# A nanobody interface with a MaoC-like domain-containing protein

The starting design was a 113-residue nanobody (VHH) that sat against a largely helical, nonpolar surface of a MaoC-like domain-containing protein from Rhodospirillales. All structures and binding effects described here were computed, and confirming them would take experiments.

Target sequence: MAGLSVGERFEQVVTFDEAGARAFAALVGDFNPAHHDEDFASKGRFGGLIISGTQSTGMMMAMTATYLAGKGKALGLDYSFKFRKAVRMGESVTMAWEVTHVTAKPGLGDIIDMTGTLTVHSTGEVAVTGTGKAVLLADQAAE

Starting design: QVQLQESGGGLVQAGGSLRLSCAASGNFFSGSIMGWYRQAPGKEREFVAAINWGGRTEYADSVKGRFTISRDNAKNTVYLQMNSLKPEDTAVYYCASLNMGYWGQGTQVTVSS

Backbone model:
């Protein structure tokens, strides 16, 4: 299998329908009223329900796990996210990652550094930025 | 590499029942939030039900009391039991991984009056 190259990019479009986003927040145990209580959320600074940060960042991390699994065995090592803007329920977004470094580690595999963004379609604004580091493990002898 | 494959759709009379299945391939299933969405002609895709890794569930108001989502982690399969079906339940039903963003190809459910 070909490894990863610097500049390699992968992305996903996600729509956060209100019912599903509320269900996600409840199912992961995020009971912040900004994700559940329309009266509370409508009177807040964002004017309506917003998605849980566990959903946006969790999905962004899952993208890398899935993409790297298509290349070989991989382990996440370090992820960091900055929440720049709230994302309203109902929005569609593009989540994207780009490989910024590939560092060979003899006996282990390749260390993959990535930067990520979540961009809101309706405004064009970047709502989440992130960094990720993972290892793509060297093939075990013929397996 | 992740694949979600729905089955069990078909034609059923109003008041009847159907059970949908979704088989997942890949090693993500046990820690996932799995769900069902549906899309009727001319309408947007809408949330139906979801279940987390520990078996907690959430349902759309329109299906509460009639539909039951369940999962069998040993078989990497999620189910949607649909009882007391109505013509407005007619749609293509999609299995999804809510935390991964994966979608199946859908299975048609048609409820005749």
């Amino acid at each position: 299998m070909a490894g990863l190259s610097v500049g390699e990019r992968f992305e996903q479009v996600v729509t956060f329908d209100e019912a599903g986003a509320r269900a996600f927040a409840a199912l992961v145990g995020d009971f912040n009223p900004a994700h559940h209580d329309e009266d509370f959320a409508s009177k807040g600074r964002f004017g309506g329900l917003i998605i849980s940060g566990t959903q946006s960042t969790g999905m962004m991390m899952a993208m890398t796990a899935t993409y790297l699994a298509g290349k070989g065995k991989a382990l996440g090592l370090d992820y960091s996210f900055k929440f720049r803007k709230a994302v309203r329920m109902g929005e569609s977004v593009t989540m994207a990652w780009e490989v910024t470094h590939v560092t060979a580690k003899p006996g282990l595999g390749d260390i993959i550094d990535m930067t990520g963004t979540l961009t809101v379609h309706s405004t064009g604004e970047v709502a989440v930025t992130g960094t990720g580091k993972a290892v793509l493990l060297a093939d075990q002898a013929a397996e | 590499q992740v694949q979600l494959q729905e089955s069990g759709g078909g034609l059923v009379q109003a008041g009847g029942s159907l059970r949908l299945s979704c088989a997942a391939s890949g090693n993500f299933f046990s820690g996932s939030i799995m769900g069902w969405y549906r899309q009727a002609p001319g309408k947007e895709r809408e949330f139906v039900a979801a279940i987390n890794w520990g078996g907690r569930t959430e349902y759309a108001d329109s299906v509460k009391g009639r539909f039951t989502i369940s999962r069998d982690n040993a078989k990497n399969t999620v189910y949607l039991q649909m009882n007391s079906l109505k013509p407005e339940d007619t749609a293509v039903y999609y299995c999804a991984s809510l935390n991964m963003g994966y979608w199946g190809q859908g299975t048609q459910v048609t409820v005749s009056s």

Numbering ran sequentially along each chain, with no antibody scheme applied. Target F24 and L27 formed the center of the site. Binder I33 in CDR1 rested on both, while N52, R56 and E58 in CDR2 gathered around target L27, with N52 hydrogen-bonded to its backbone. In the framework, Y37 hydrogen-bonded to target D17, and F47 covered target A19, G20 and A23. In CDR3, N99 met target F24, M100 lay against target A62, and Y102 hydrogen-bonded to target T66.

Each trial made replacements in the best binder so far, called the baseline.

## CDR3 and the surface around target F24

Trial 1 combined I51V, L98F and N99S. I51 had grazed target L27, L98 had loosely bordered target G20, F24, Q55 and M59, and N99 had rested on target F24. The variant ranked far lower than the starting design. F98 pressed against target F24, but S99 only skimmed target F24, M59 and A62. Shortening residue 99 may have cost more than the new ring supplied, although no replacement was isolated.

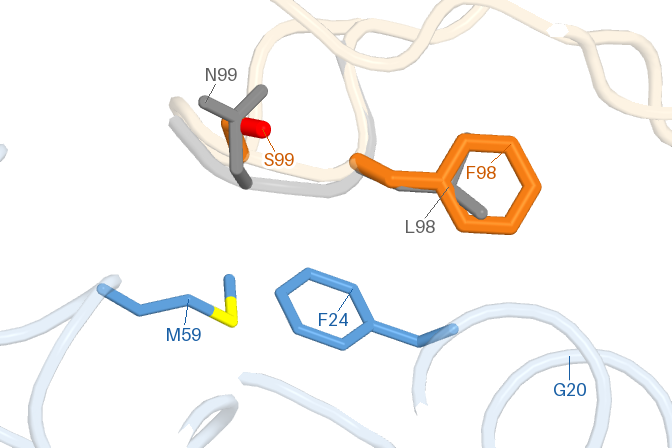
Binder L98F and N99S beside target G20, F24 and M59, with old side chains gray, new ones orange and target residues blue. Throughout, dashed lines are the polar contacts of just the one model drawn; a bond that most other predictions lack is treated as absent in the text.

Trial 2 paired N99L with M100Q, where the old residues had touched target F24 and A62, respectively. It ranked higher, and both replacements entered the baseline. L99 reached target G58 as well as F24, and binder L98 settled against that same ring, while Q100 only brushed target Q12. Leucine probably suited this nonpolar patch better than a polar amide, though the gain belonged to the pair.

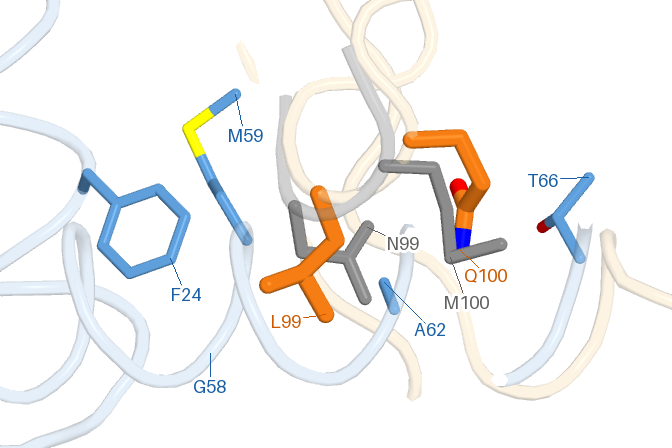
Binder N99L and M100Q with target F24, G58, M59, A62 and T66.

In trial 3, the replacements were I33F, E58L and Y102W. In the baseline, I33 lay on target F24, E58 spanned target A23, A26 and L27, and Y102 just reached target T66. This design ranked far lower. It could not be placed reliably on the target, so its contacts were unknown. Crowding by the larger rings was one possible cause, and the loss of glutamate another.

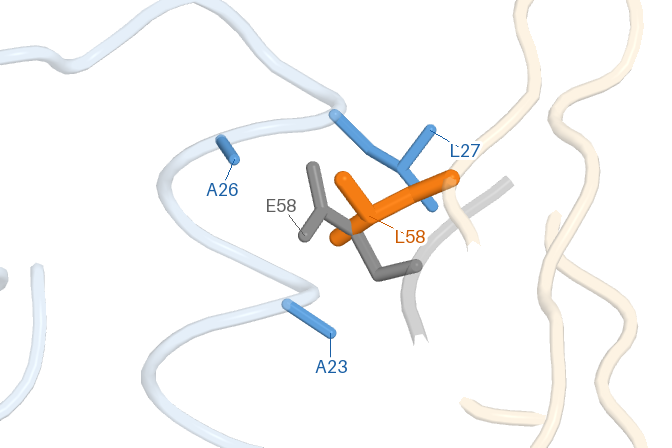
Binder E58L with target A23, A26 and L27.

Trial 4 introduced A50P, T57S and L99Y. A50 and T57 had sat at the edge of target L27, and L99 had contacted target F24 and G58. The result ranked far below the baseline, with no dependable binding arrangement. Tyrosine may have been too large for the leucine's space, or proline, which lacks a backbone NH, may have disturbed the binder's strand.

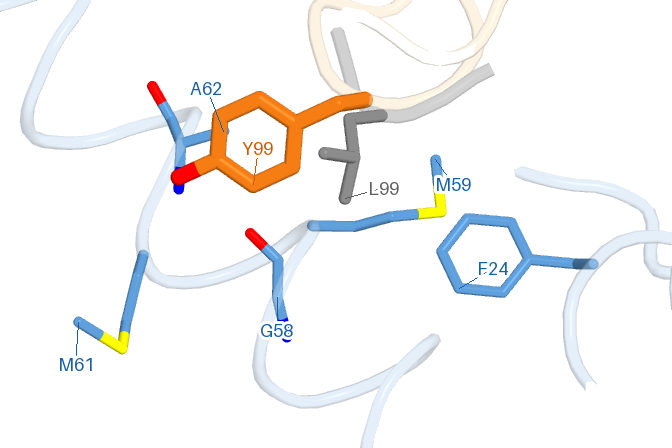
Binder L99Y laid onto the earlier design's pose, with target F24, G58, M59, M61 and A62.

Trial 5 made G54D, at a position without steady target contact, and L99N, which removed the leucine from target F24 and G58. It ranked far lower, and its position on the target was uncertain. Lost nonpolar contact at 99 plausibly contributed, but exchanging a flexible glycine for a charged residue could also have unsettled CDR2.

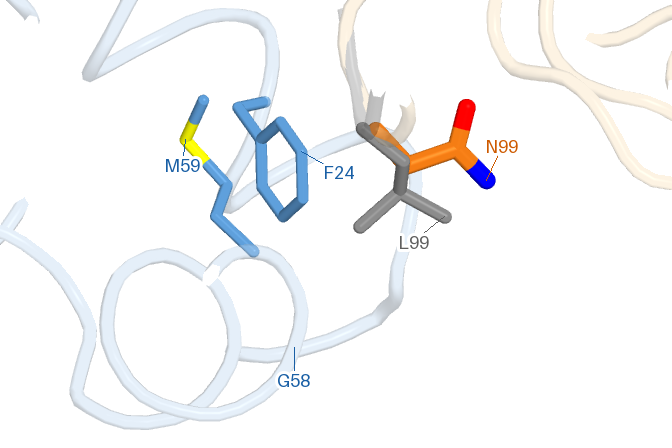
Binder L99N superimposed on the earlier design's pose, with target F24, G58 and M59.

Trial 6 applied L98Q and L99I to the two leucines on target F24, the second of which also met target G58. The pair ranked far lower and yielded no trustworthy complex. Glutamine added polarity and isoleucine moved the side-chain branch next to the backbone, so either might have spoiled the fit around the target's ring.

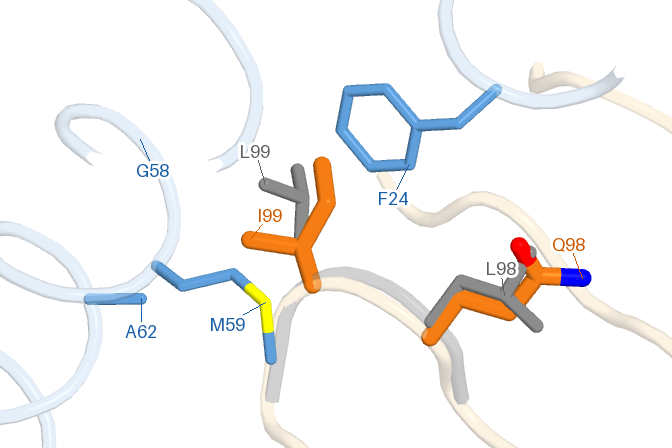
Binder L98Q and L99I laid onto the earlier design's pose, with target F24, G58, M59 and A62.

## CDR3 from target T66 to target F24

Trial 7 made the single replacement Y102F, where the baseline's tyrosine had only light contact with target T66. The design ranked higher and became the baseline. F102 sat more fully against target T66. Because only a hydroxyl had been removed, the result suggested that nonpolar contact served well here, and that the starting design's hydrogen bond was dispensable.

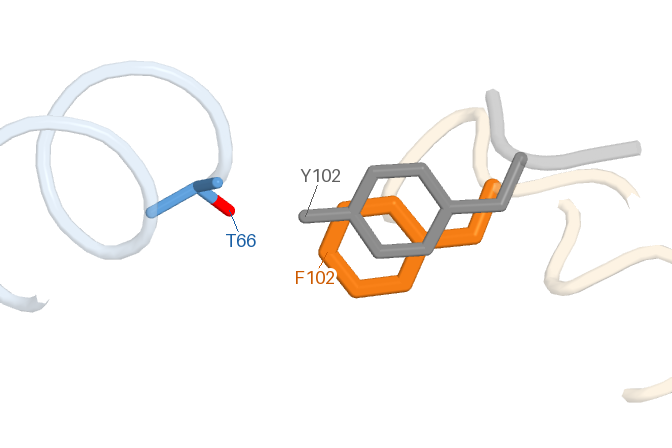
Binder Y102F beside target T66.

Trial 8 brought together G31L, L99N and F102Y. G31 had lacked a steady partner, L99 had covered target F24 and G58, and F102 had leaned on target T66. The combination ranked far lower. L31 found no lasting contact, N99 kept only target F24, and Y102 both touched and hydrogen-bonded to target T66. That bond apparently could not offset the combined cost of the replacements.

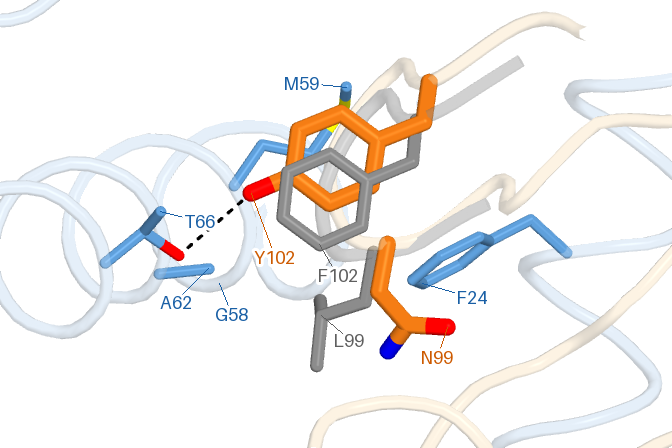
Binder L99N and F102Y with target F24, G58, M59, A62 and T66.

Trial 9 tested L98F and L99N, replacing leucines that had shared target F24, with L99 also on target G58. The variant ranked about level with the baseline and was not carried forward. F98 lay against target G20 and F24, while N99 made only glancing contacts with target F24, G58, M59 and A62. The broader ring may have compensated for the missing L99, although it had not rescued the different combination in trial 1.

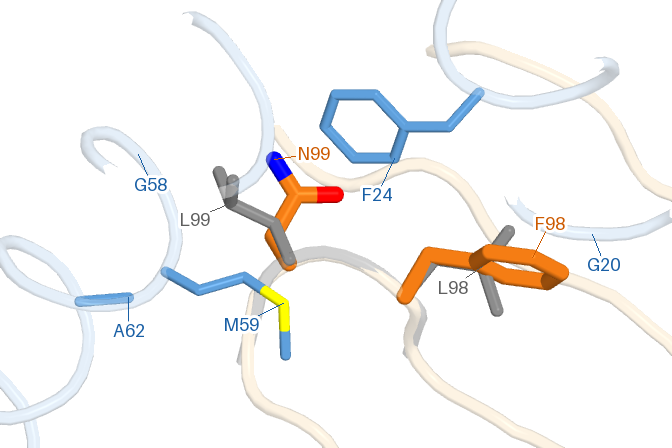
Binder L98F and L99N with target G20, F24, G58, M59 and A62.

In trial 10, I33L accompanied L99N. I33 had bridged target F24 and L27, and L99 had bridged target F24 and G58. This variant ranked far lower. L33 retained both partners, but N99 lost target G58, and the unchanged binder L98 slipped from its close fit on target F24. Together with trial 2, this suggested that L99 helped to seat its neighbor, though I33L may also have mattered.

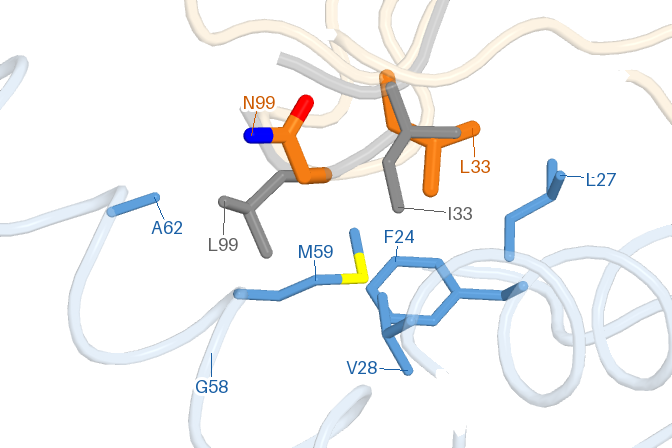
Binder I33L and L99N with target F24, L27, V28, G58, M59 and A62.

Trial 11 comprised T57R, L99A and F102W. T57 had brushed target L27, L99 had rested on target F24 and G58, and F102 had met target T66. A far lower rank followed. R57 and W102 kept much the same contacts as their predecessors, whereas A99 only grazed target F24, M59 and A62. The clearest change was thus at 99, where alanine was probably too short to fill the space.

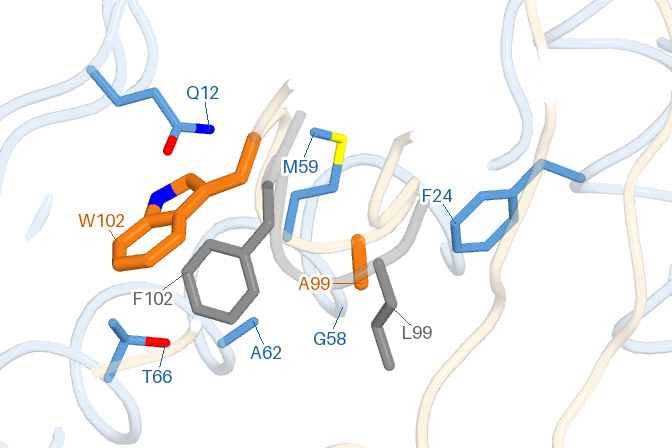
Binder L99A and F102W with target Q12, F24, G58, M59, A62 and T66.

## CDR2 along target L27, and CDR3 near target A62

Trial 12 joined E58A to L99N and F102Y. E58 had stretched across target A23, A26 and L27, with L99 on target F24 and G58 and F102 on target T66. The design ranked lower than the baseline. A58 held only target A23, N99 held only target F24, and Y102 scarcely reached target T66. Contact thinned at every replaced position, so the cost may have been shared.

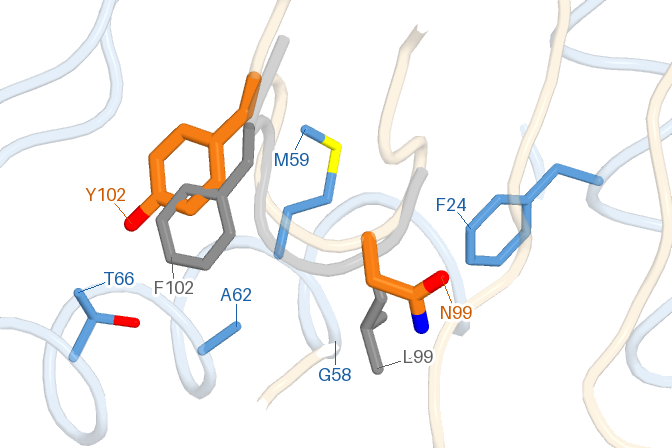
Binder L99N and F102Y near target F24, G58, M59, A62 and T66.

Trial 13 tested A50R alone, replacing a small residue that had been in faint contact with target L27. It ranked far lower, and no reliable placement emerged. The alanine probably occupied a tight space facing the target helix, with no room for a long, charged arginine. Light contact did not mean that a position was free to vary.

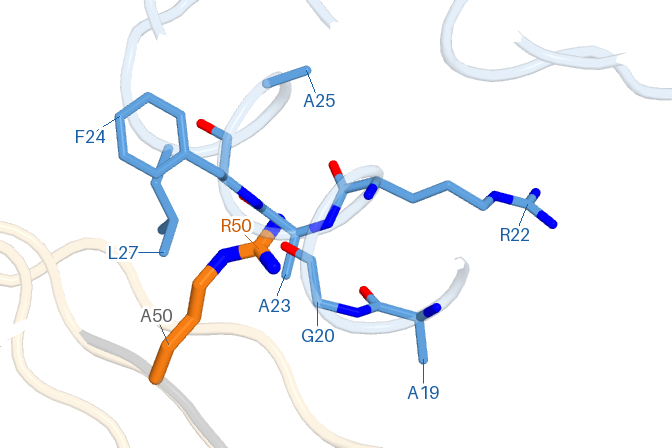
Binder A50R laid onto the earlier design's pose, with target A19, G20, R22, A23, F24, A25 and L27.

Trial 14 combined E58I and Q100S. E58 had lain along target A23, A26 and L27, while Q100 had lightly touched target Q12 and A62. The variant ranked far below the baseline, and its binding geometry remained unresolved. Glutamate's unbranched methylene groups may have followed the helix better than isoleucine could, but an effect of Q100S was not excluded.

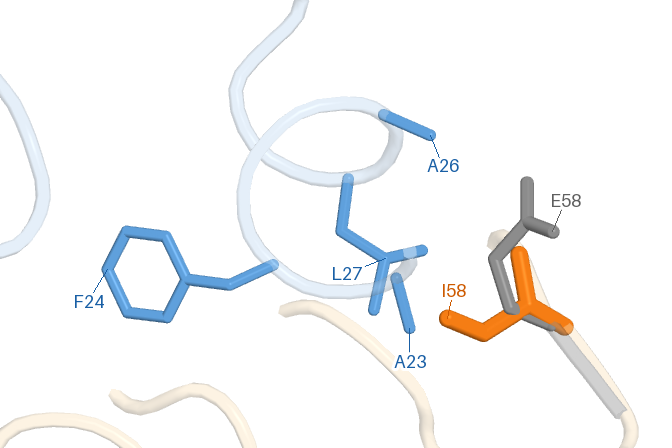
Binder E58I superimposed on the earlier design's pose, with target A23, F24, A26 and L27.

Trial 15 made W53Y, E58A and F102Y. W53 had skimmed target V28, E58 had covered target A23, A26 and L27, and F102 had sat on target T66. These replacements ranked far lower together. Y53 had no steady partner, A58 kept target A23 and L27 but lost A26, and Y102 touched target T66 only faintly. Several small losses of contact seemed to add up.

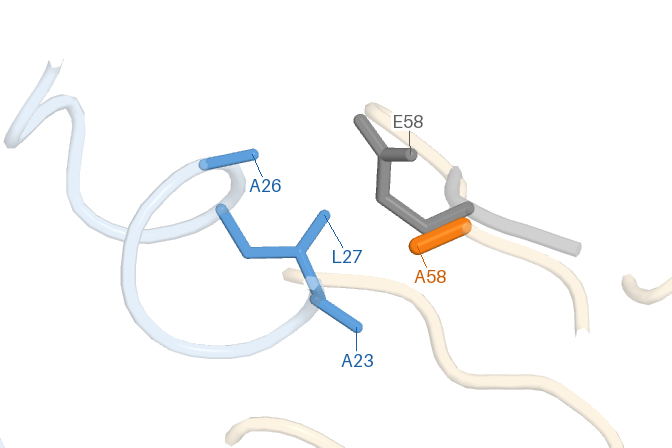
Binder E58A with target A23, A26 and L27.

Trial 16 changed CDR2 through I51L, T57I and E58D. I51 and T57 had bordered target L27, and E58 had run across target A23, A26 and L27. The design ranked far lower, without a credible model of the complex. Aspartate preserved the charge but shortened the reach, which may have mattered, although the other replacements could have reshaped the loop.

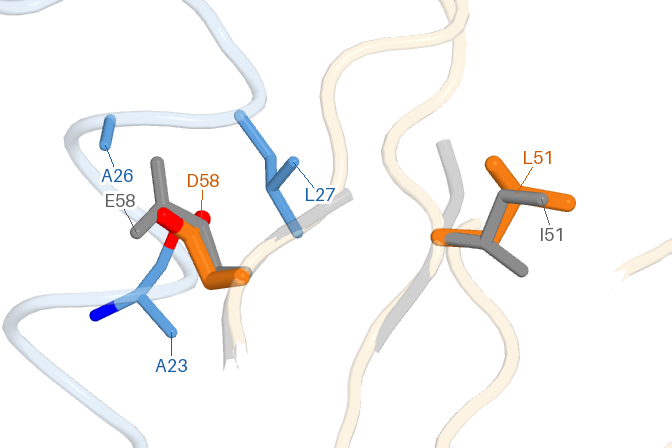
Binder E58D and I51L laid onto the earlier design's pose, with target A23, A26 and L27.

Trial 17 introduced I51A, G54S and Q100Y. I51 had grazed target L27, G54 had made no steady contact, and Q100 had brushed target Q12 and A62. The variant ranked higher, and all three replacements were kept. Contacts at 51 and 54 were essentially unchanged, while Y100 came to rest on target A62. Its ring offered the most visible explanation, though indirect help from the CDR2 replacements remained possible.

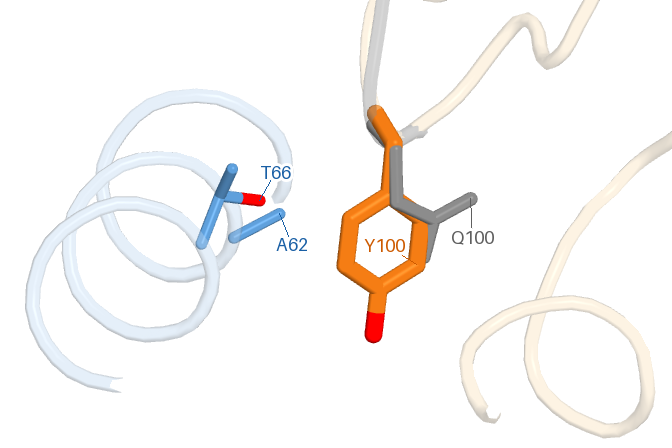
Binder Q100Y with target A62 and T66.

## The whole interface

The design from trial 17 was the best overall. It carried I51A, G54S, N99L, M100Y and Y102F relative to the starting design, ranked far higher than that design, and had a confidently predicted interface.

Final design: QVQLQESGGGLVQAGGSLRLSCAASGNFFSGSIMGWYRQAPGKEREFVAAANWSGRTEYADSVKGRFTISRDNAKNTVYLQMNSLKPEDTAVYYCASLLYGFWGQGTQVTVSS

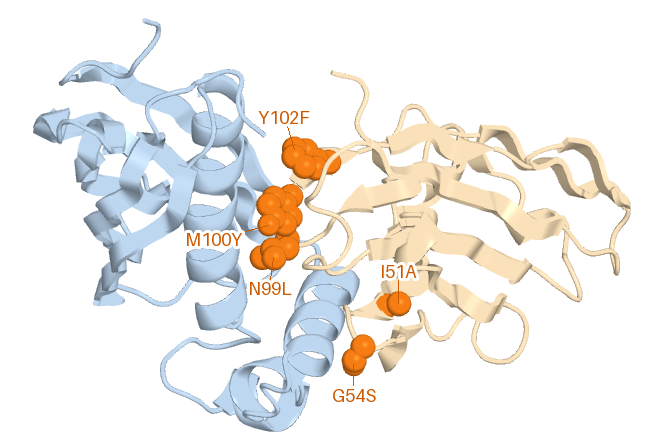
The whole final complex, with the target pale blue, the binder pale orange and side chains that differ from the start as orange spheres.

The predictions favored a nonpolar CDR3 face: L98 on target F24, L99 across target F24, G58 and M59, Y100 on target A62, and F102 on target T66. Only the preference for phenylalanine over tyrosine at 102 was an isolated gain. Every design that gave up L99 ranked lower, except the one that also carried F98, which pointed to covering target F24 and its surroundings as the underlying need.

The favored designs also kept binder I33 across target F24 and L27, and the long, unbranched E58 along target A23, A26 and L27. Binder F47 covered the small target residues A19, G20 and A23, while binder Y37 and N52 supplied hydrogen bonds to target D17 and the backbone of target L27. Those three binder positions were never varied.

The predictions argued directly against arginine at binder position 50. Less certainly, because the replacements came in groups, they disfavored shorter or branched aliphatic residues at 58, a polar residue at 98, tryptophan at 102, and small or polar residues at 99 without compensation next door. Overall, they favored closely fitted hydrophobic side chains in CDR3, a small residue at 50, and preserved contacts around target L27.